# Mutating a helical minibinder against a Qipengyuania CHRD domain-containing protein

The starting design was an 82-residue helical minibinder, and its target was a CHRD domain-containing protein from Qipengyuania, possibly just one domain of it. All structures and effects on binding described here came from computation, not experiment.

Target sequence: MPTMRNTRLAATLALAALTVSPAGAQGDNLLAANLFGDQVEGGGAGERATGDFNGLYDRASGELCYYLEADGIGGDATAAHIHKGKRGSTGAEVVTLEMAEMDEACVAVEAGAIAAMLRSPEDYYVDIHTAAHRDGAVRGQLKDD

Starting binder: RFLRALFAVLDATAGASEEEQKRAVVELFEAFYRGGANLTLFKAFDFIARYYRRHGEITEAQERLLKEANEEFLERVRREAR

The two are predicted to dock like this:
Amino acid sequence: MPTMRNTRLAATLALAALTVSPAGAQGDNLLAANLFGDQVEGGGAGERATGDFNGLYDRASGELCYYLEADGIGGDATAAHIHKGKRGSTGAEVVTLEMAEMDEACVAVEAGAIAAMLRSPEDYYVDIHTAAHRDGAVRGQLKDD
Amino acid sequence: RFLRALFAVLDATAGASEEEQKRAVVELFEAFYRGGANLTLFKAFDFIARYYRRHGEITEAQERLLKEANEEFLERVRREAR
């Protein structure tokens, strides 16, 4: 006889899907940035160039998964990064963002780096580079949501 | 914050009809938009919903409901922008 209870099968998956998150932590793992050409020293790809970064960090896996989009940047993106640097400053790259997939990717980020970004997002910025704008087409500071 | 408020609304309306829950979500999106939230957050929302669905934080039905609410919200914004 088939074990209909065991074939509900889904019951064990439901138990495995029971992820216990601290109530105050749910939804607190978003880092976002609105990117603009005029935030790049020298104007980047111009005032109509924009980009959007939305990243979600999973502490258990150590991954930052994100949606990165751009418009009007003068060609295909060749690189994207998160840098440590306040508005108006240029700073060291702390995360290399994957550009192999157009909109979504996940990258590993060390817990200390992500904690620093979550603690003081305004000290970090995202930028996107193109062949025409090797110093940056658009950039914007991180913010929590 | 937007995402924390979203999860709170989903919890608070869990026993309501889908239509009531969707209405509550649309009203939340409008409140944040009127409060200054950038439209690009809502453009990325399908990714955000998919992320939380994949990580077991919302159900498939909730993901569908949230995406429908977001589309309704964005349509209202487009109508008001003309």
């Amino acid at each position: 006889m088939p074990t209909m209870r065991n074939t509900r099968l889904a019951a064990t998956l439901a138990l495995a899907a029971l992820t216990v998150s601290p109530a105050g932590a749910q939804g607190d793992n978003l880092l976002a940035a609105n990117l603009f050409g005029d935030q790049v020293e020298g104007g980047g790809a111009g005032e109509r160039a924009t980009g959007d970064f939305n990243g979600l960090y999973d502490r258990a896996s150590g991954e930052l998964c994100y949606y990165l989009e751009a418009d009007g940047i003068g060609g295909d993106a060749t690189a994207a990064h998160i840098h440590k640097g306040k508005r108006g400053s240029t700073g060291a790259e702390v995360v290399t963002l994957e550009m192999a997939e157009m909109d979504e990717a996940c990258v590993a980020v060390e817990a200390g780096a992500i904690a620093a970004m979550l603690r003081s997002p305004e000290d970090y910025y995202v930028d996107i580079h193109t062949a025409a704008h090797r110093d940056g087409a658009v950039r914007g500071q991180l913010k929590d949501d | 914050r937007f995402l924390r408020a979203l999860f709170a609304v989903l919890d608070a309306t869990a026993g309501a009809s889908e239509e009531e829950q969707k209405r509550a979500v649309v009203e939340l999106f409008e409140a944040f938009y009127r409060g200054g939230a950038n439209l690009t957050l809502f453009k990325a929302f399908d990714f955000i919903a998919r992320y939380y669905r994949r990580h077991g934080e919302i159900t498939e039905a909730q993901e569908r409901l949230l995406k429908e609410a977001n589309e309704e919200f964005l349509e209202r914004v487009r109508r008001e922008a003309r």

The binder's first helix laid Leu3, Arg4 and Phe7 against the target's Gln26–Asp28 loop, while its third helix crossed the target's strands. There, binder Phe47, Ile48, Tyr51 and Tyr52 gathered around target Leu56, flanked by polar contacts from binder Thr40 and Arg50.

Every mutation below was in the binder. Each variant was built on and compared with the incumbent, the best design up to that point.

## Glutamine in place of Glu57

With Gln57, binding was expected to increase relative to the starting design. The glutamate in this loop had hydrogen-bonded to target Gln26, whereas the neutral glutamine only grazed target Ser21 and Gln26. Shedding a negative charge may have suited this acidic target, but the contacts did not explain the gain. This variant became the incumbent.

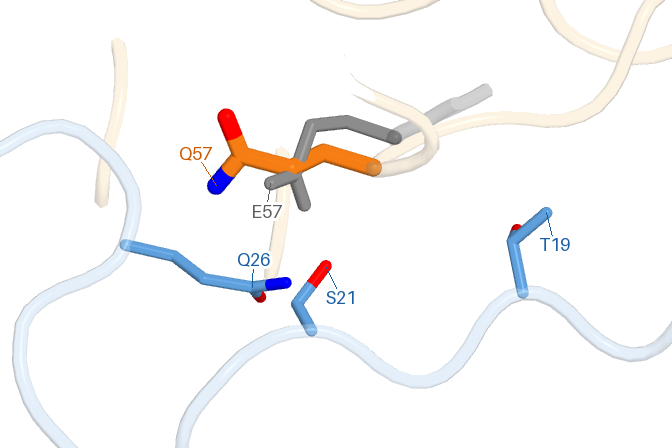
Glutamine in place of Glu57 near target Thr19, Ser21 and Gln26, with the old side chain gray, the new one orange and target residues blue. Each close-up shows one of several predicted models, with close polar atoms joined by dashes; a bond that most other predictions lack is treated as absent in the text.

## Tyrosine in place of Asn38, aspartate in place of Thr40, serine in place of Tyr51

The bottom line on this trio was much poorer predicted binding. Asn38 and Thr40 had hydrogen-bonded to target Asn34, and Tyr51 had rested on target Leu56 and Cys65. No reliable pose emerged. Plausibly, serine left a hydrophobic surface uncovered, or aspartate repelled Thr40's other partner, target Asp52.

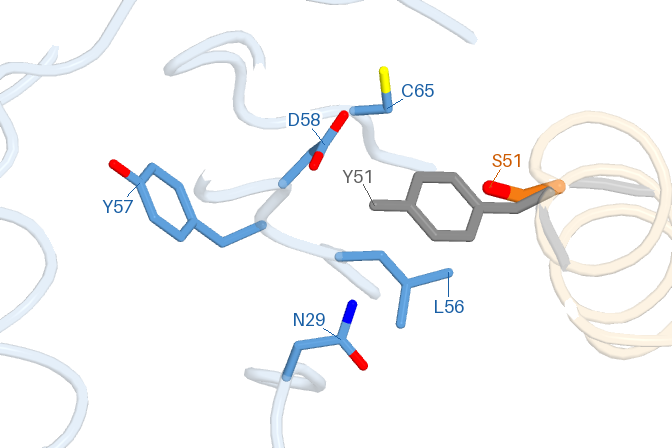
Serine in place of Tyr51, overlaid on the earlier pose near target Leu56 and Cys65.

## Valine in place of Leu3

Modelled engagement of the target by the Val3 variant waned sharply. From the first helix, leucine had reached both target Gly27 and Leu30, but valine kept only Gly27. This mutation came alone, so the shorter side chain's failure to reach a hydrophobic partner was a likely explanation. Valine's weaker preference for helices may have contributed.

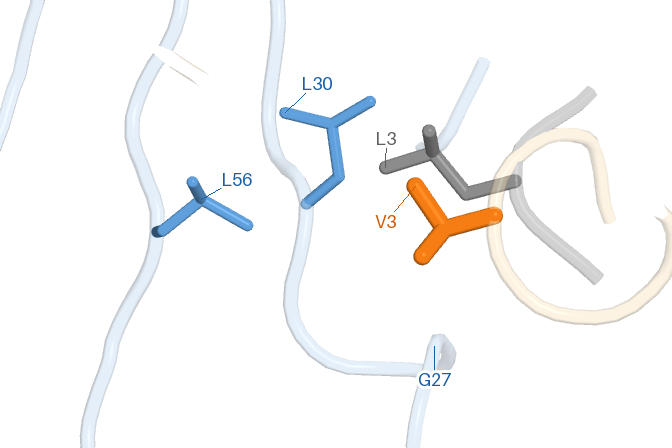
Valine in place of Leu3 beside target Gly27, Leu30 and Leu56.

## Histidine in place of Tyr51, serine in place of Gln57

In silico, this pair lowered affinity greatly. The variant could not be placed confidently on the target. Gln57 had made only glancing contact, so suspicion fell more on histidine, a smaller and more polar cover for target Leu56 and Cys65 than tyrosine.

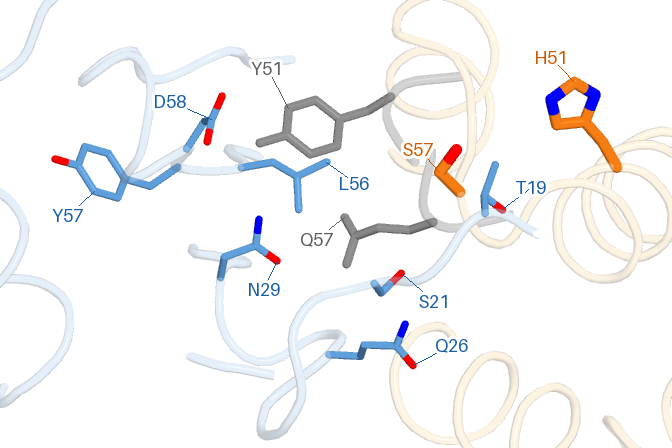
Histidine in place of Tyr51 and serine in place of Gln57, overlaid on the earlier pose near target Gln26, Leu56 and Asp58.

## Asparagine in place of Phe7, tryptophan in place of Tyr51

Once both mutations were in, binding was expected to fall below the incumbent's. Phe7 had lain against target Gln26 and Gly27, where asparagine found no lasting contact. The bulkier Trp51 kept target Leu56 but exchanged Cys65 for Asp58.

The pose shifted, costing binder Arg4 its packing on target Asp28 and binder Tyr52 its hydrogen bond to target Asn29. Either mutation could have been responsible.

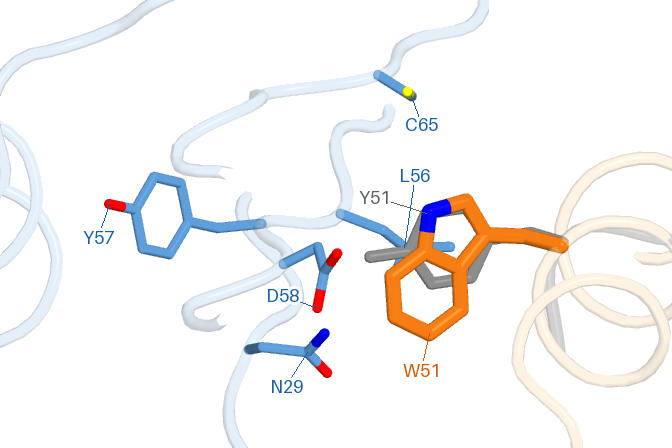
Tryptophan in place of Tyr51 near target Leu56, Asp58 and Cys65, with the old binder overlaid on the new pose.

## Glutamate in place of Arg4, tyrosine in place of Arg54, serine in place of Thr59

The prediction for these three came down to far poorer binding. Arg4 had formed a salt bridge with target Asp28, while Arg54 only brushed target Cys65 and Cys106, and Thr59 had no regular partner. No dependable pose remained. Turning an attractive charge pair into a repulsive one was a plausible cause, though it was not isolated.

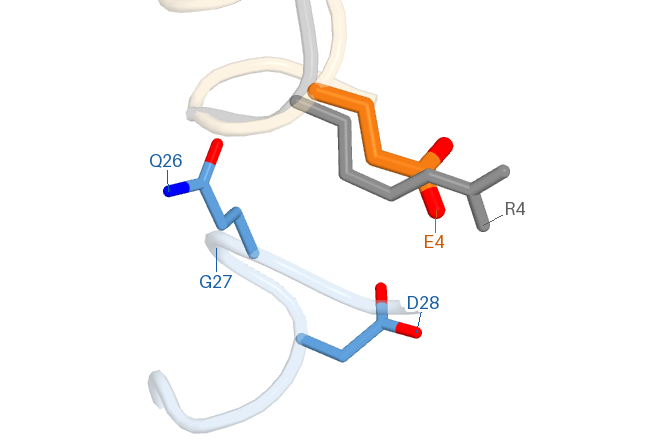
Glutamate in place of Arg4, overlaid on the earlier pose beside target Gln26, Gly27 and Asp28.

## Phenylalanine in place of Tyr51, leucine in place of Gln57, arginine in place of Glu68

This variant's predicted engagement of the target dropped steeply. Locally, little seemed lost: Phe51 retained target Leu56 and Cys65 and added Asp58, Leu57 skimmed target Gln26, and position 68 in the fourth helix stayed out of steady contact.

The losses lay in the first helix, where Phe2 gave up its backbone hydrogen bond to target Asp145, Arg4 its packing on target Asp28, and Phe7 its packing on target Gly27. Which mutation loosened that helix was unclear.

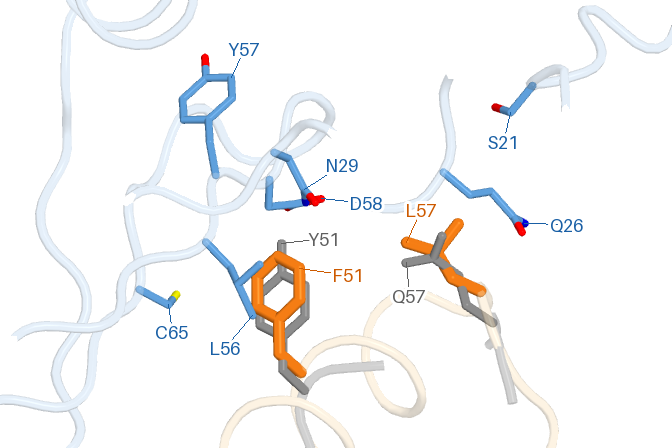
Phenylalanine in place of Tyr51 and leucine in place of Gln57 near target Gln26, Leu56, Asp58 and Cys65.

## Aspartate in place of Asn38, glutamate in place of Ile48

Computed affinity was much lower with this pair. Asn38 had hydrogen-bonded to target Asn34, and Ile48 had sat against target Leu56. The variant had no convincing pose. Burying a carboxylate against leucine costs it water without supplying a polar partner, which made Glu48 a reasonable suspect.

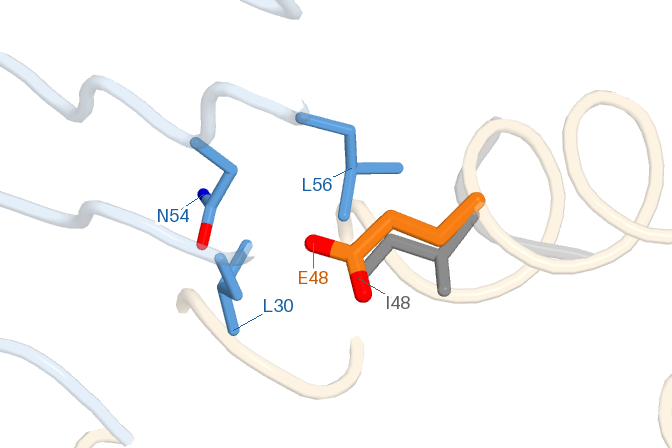
Glutamate in place of Ile48, overlaid on the earlier pose near target Leu30, Asn54 and Leu56.

## Glutamate in place of Arg4, tryptophan in place of Leu41

With these two, binding was expected to decrease greatly relative to the incumbent. Again, a variant that removed the salt bridge to target Asp28 could not be placed reliably. That strengthened the case against Glu4, although tryptophan might also have crowded the spot where Leu41 lightly touched target Leu30 and Asn54.

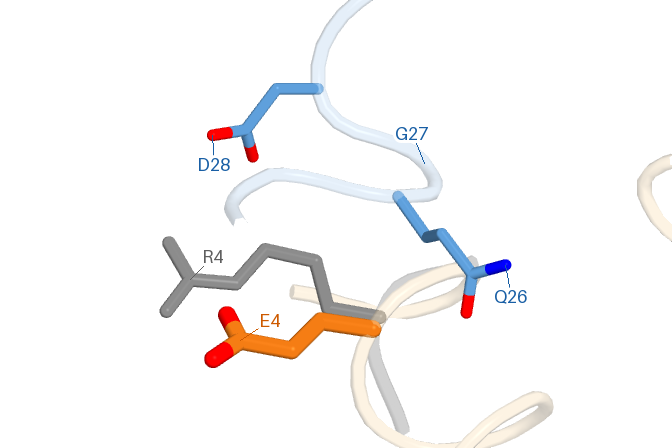
Glutamate in place of Arg4, overlaid on the earlier pose near target Gly27 and Asp28.

## Valine in place of Ala44, methionine in place of Arg50, arginine in place of Tyr51

The net prediction was far weaker binding, and the pose was uncertain. All three positions lay on the third helix's contact face. Valine added bulk where alanine had fitted against target Asn54 and Tyr67, methionine could not replace the salt bridge to target Glu104, and arginine brought charge to the site beside target Leu56 and Cys65. Any of these might have hurt.

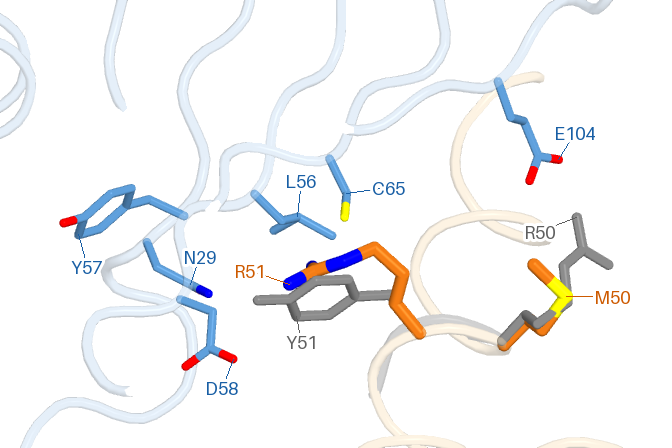
Arginine in place of Tyr51 and methionine in place of Arg50, overlaid on the earlier pose near target Leu56, Cys65 and Glu104.

## Glycine in place of Arg1, aspartate in place of Gln57, isoleucine in place of Lys67

Modelled engagement persisted essentially unchanged, so the incumbent stayed. The terminal Arg1 had formed a salt bridge with target Asp144, whereas glycine merely brushed Asp145. Asp57 grazed target Gln26, and binder position 67 had no steady contact either way.

Binder Arg4 also lost its packing on target Asp28. The terminal salt bridge thus appeared dispensable, unless another mutation compensated.

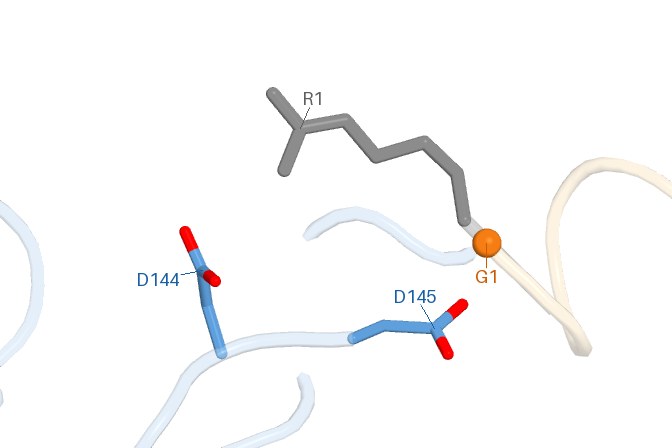
Glycine in place of Arg1 beside target Asp144 and Asp145.

## Phenylalanine in place of Leu3, tyrosine in place of Phe7, isoleucine in place of Asn38

In silico, this combination cut affinity severely. No trustworthy pose was found. Both first-helix side chains grew where they had lain against target Gly27, possibly overfilling a close fit, and isoleucine could not reproduce Asn38's side-chain hydrogen bonding at target Asn34.

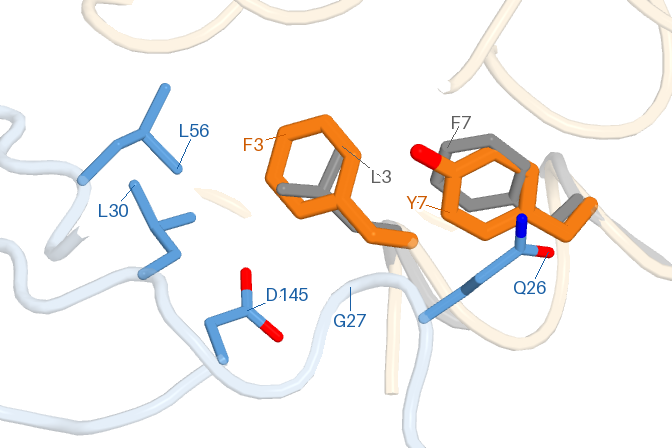
Phenylalanine in place of Leu3 and tyrosine in place of Phe7, overlaid on the earlier pose near target Gln26, Gly27 and Leu30.

## Glycine in place of Arg1, glutamine in place of Ala37, arginine in place of Glu71

Taken together, these were expected to increase binding over the incumbent. Gly1 again traded the salt bridge to target Asp144 for a light touch on Asp145. Neither position 37 in a loop nor position 71 in the fourth helix made steady contact before or after, and binder Tyr52 lost its packing on target Leu56.

These contacts did not account for the improvement. All three mutations were carried forward in the new incumbent.

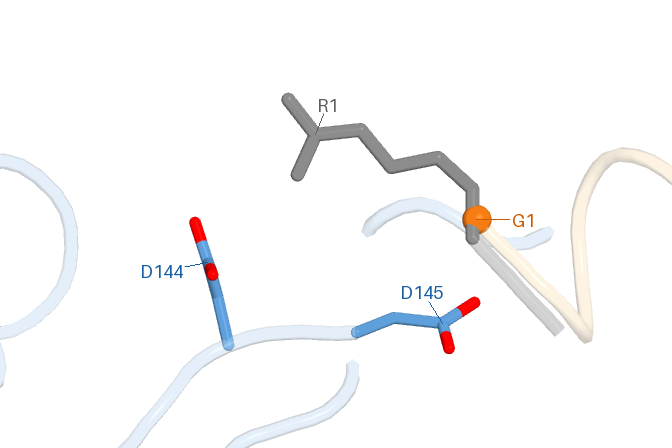
Glycine in place of Arg1 near target Asp144 and Asp145.

## Aspartate in place of Asn38, asparagine in place of Leu41, glutamate in place of Gln62

The bottom line here was poorer predicted binding. Asp38 swapped a faint contact with target Asn34 for a salt bridge to target Lys143. Asn41 hydrogen-bonded to target Asn54, which leucine had only brushed, and the previously unengaged position 62 paired with target Arg5.

The pose shifted: binder Lys43 formed a salt bridge with target Asp52, Tyr51 hydrogen-bonded to the backbone of target Asp58, and Tyr52 moved from target Asn29 to Leu56. The new polar pairs may not have repaid the cost of displacing water.

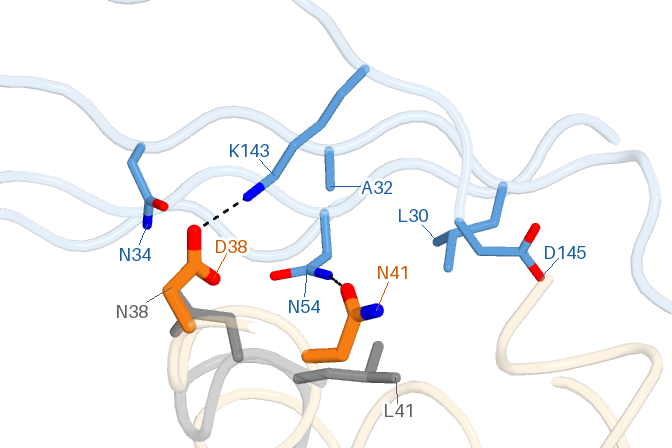
Asparagine in place of Leu41 and aspartate in place of Asn38 near target Asn34, Asn54 and Lys143.

## Arginine in place of Ala14, asparagine in place of Leu41, alanine in place of Leu66

Computed engagement by this variant fell heavily. Asn41 again hydrogen-bonded to target Asn54, while positions 14 and 66 had no steady partners before or after.

In the shifted pose, binder Lys43 paired with target Asp52, His55 hydrogen-bonded to target Asp58, and Tyr52 moved from target Asn29 to Leu56. Binder Phe7 slipped off target Gly27. Removing two leucines may have disturbed the binder's own packing.

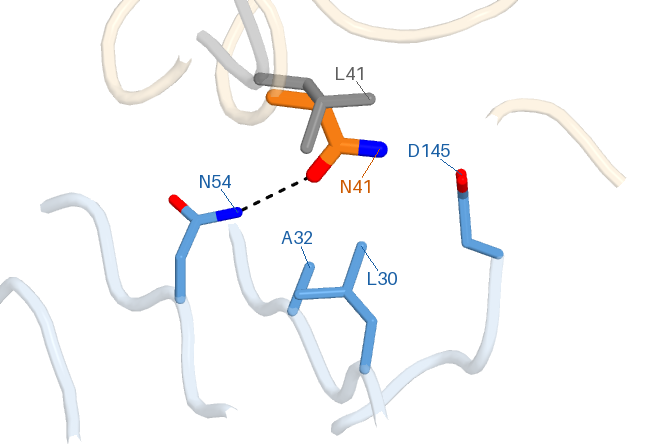
Asparagine in place of Leu41 near target Leu30, Ala32 and Asn54.

## Serine in place of Thr40, glutamate in place of Gln57

In silico, this pair raised affinity, and it became the incumbent. Serine preserved threonine's hydrogen bond to target Asn34 and its packing on target Asp52, keeping the hydroxyl with less bulk. Glu57 restored the original hydrogen bond to target Gln26.

Since glutamine had earlier been favored at position 57, either serine supplied the gain or that preference depended on the other mutations.

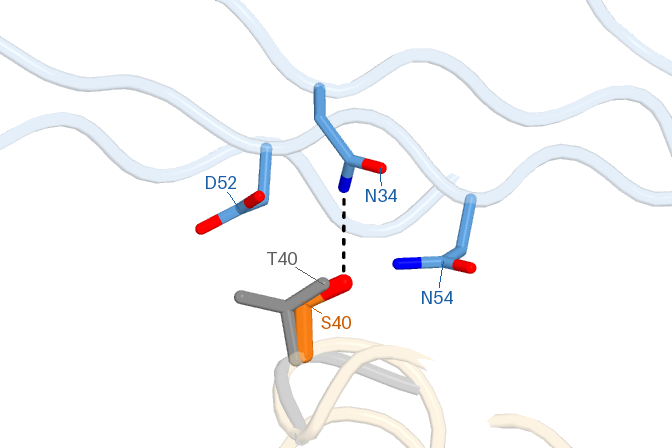
Serine in place of Thr40 near target Asn34, Asp52 and Asn54, with the old binder overlaid on the new pose.

## Valine in place of Ala31

With Val31, binding was expected to stay about level with the incumbent. Neither side chain at this second-helix position held any contact with the target, consistent with the neutral result. The mutation was not kept.

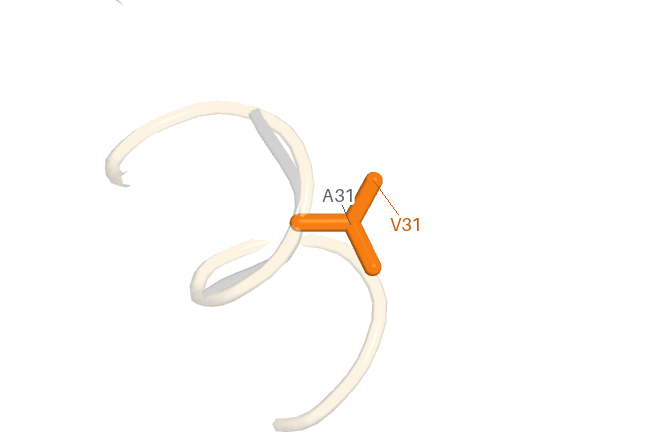
Valine in place of Ala31, with the old binder overlaid on the new pose and no target residue close enough to draw.

## Lysine in place of Leu28, glycine in place of Ala44, arginine in place of Phe47

The predicted result was much poorer binding. Phe47 had spanned target Leu56, Cys65, Tyr66, Tyr67 and Glu104. Arginine kept only Cys65 and Tyr66, adding a hydrogen bond to the backbone of target Asp103. Gly44 lost target Asn54 and scarcely reached Tyr67, while binder position 28 stayed out of steady contact.

The pose moved, bringing binder Gln37, Leu41 and Lys43 into new contacts. However, the first helix lost its backbone hydrogen bonds to target Asp145 and Phe7's packing on target Gly27. Losing the central aromatic ring probably mattered, though glycine could also have weakened the third helix.

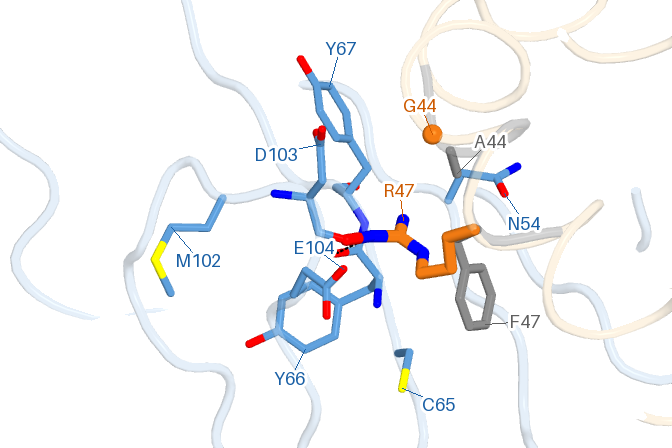
Arginine in place of Phe47 and glycine in place of Ala44 near target Cys65, Tyr66, Tyr67 and Asp103, with the old binder overlaid on the new pose.

## The overall best design and what the target wanted

The best design was the Ser40 and Glu57 variant, with a confidently modelled interface and far better predicted binding than the start. It carried glycine in place of Arg1, glutamine in place of Ala37, serine in place of Thr40 and arginine in place of Glu71, with position 57 back at glutamate.

Final binder: GFLRALFAVLDATAGASEEEQKRAVVELFEAFYRGGQNLSLFKAFDFIARYYRRHGEITEAQERLLKEANREFLERVRREAR

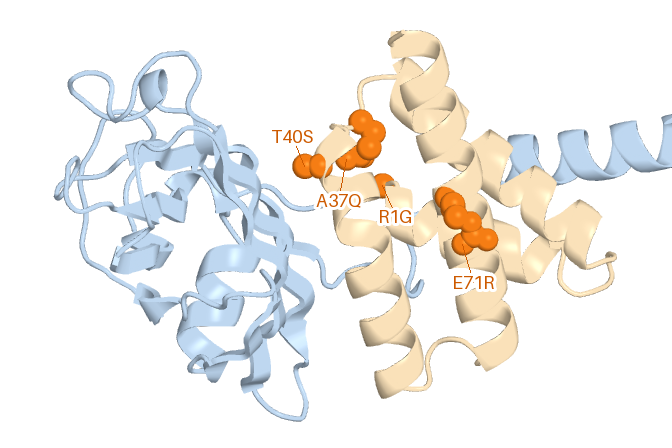
The final complex, with the target pale blue, the binder pale orange and side chains differing from the start as orange spheres.

The predictions favored keeping two contact surfaces together. On the binder's first helix, that meant Leu3 reaching target Leu30, Phe7 lying against target Gly27 and a positive Arg4 beside target Asp28. On the third, it meant a small Ala44 against target Tyr67, with aromatic Phe47, aliphatic Ile48 and Tyr51 covering target Leu56. Every variant that replaced Tyr51 fared worse, although each carried other mutations.

Around the rim, the favored design had binder Asn38 and a small hydroxyl side chain at position 40 facing target Asn34, and binder Arg50 paired with target Glu104. Binder positions 1, 31 and 57 were more forgiving.

The clearest thing to avoid was shortening Leu3 to valine. Less directly, the predictions argued against acidic side chains facing target Asp28 or Asp52, charges on the hydrophobic patch around target Leu56, and new polar contacts gained by shifting the binder out of its pose.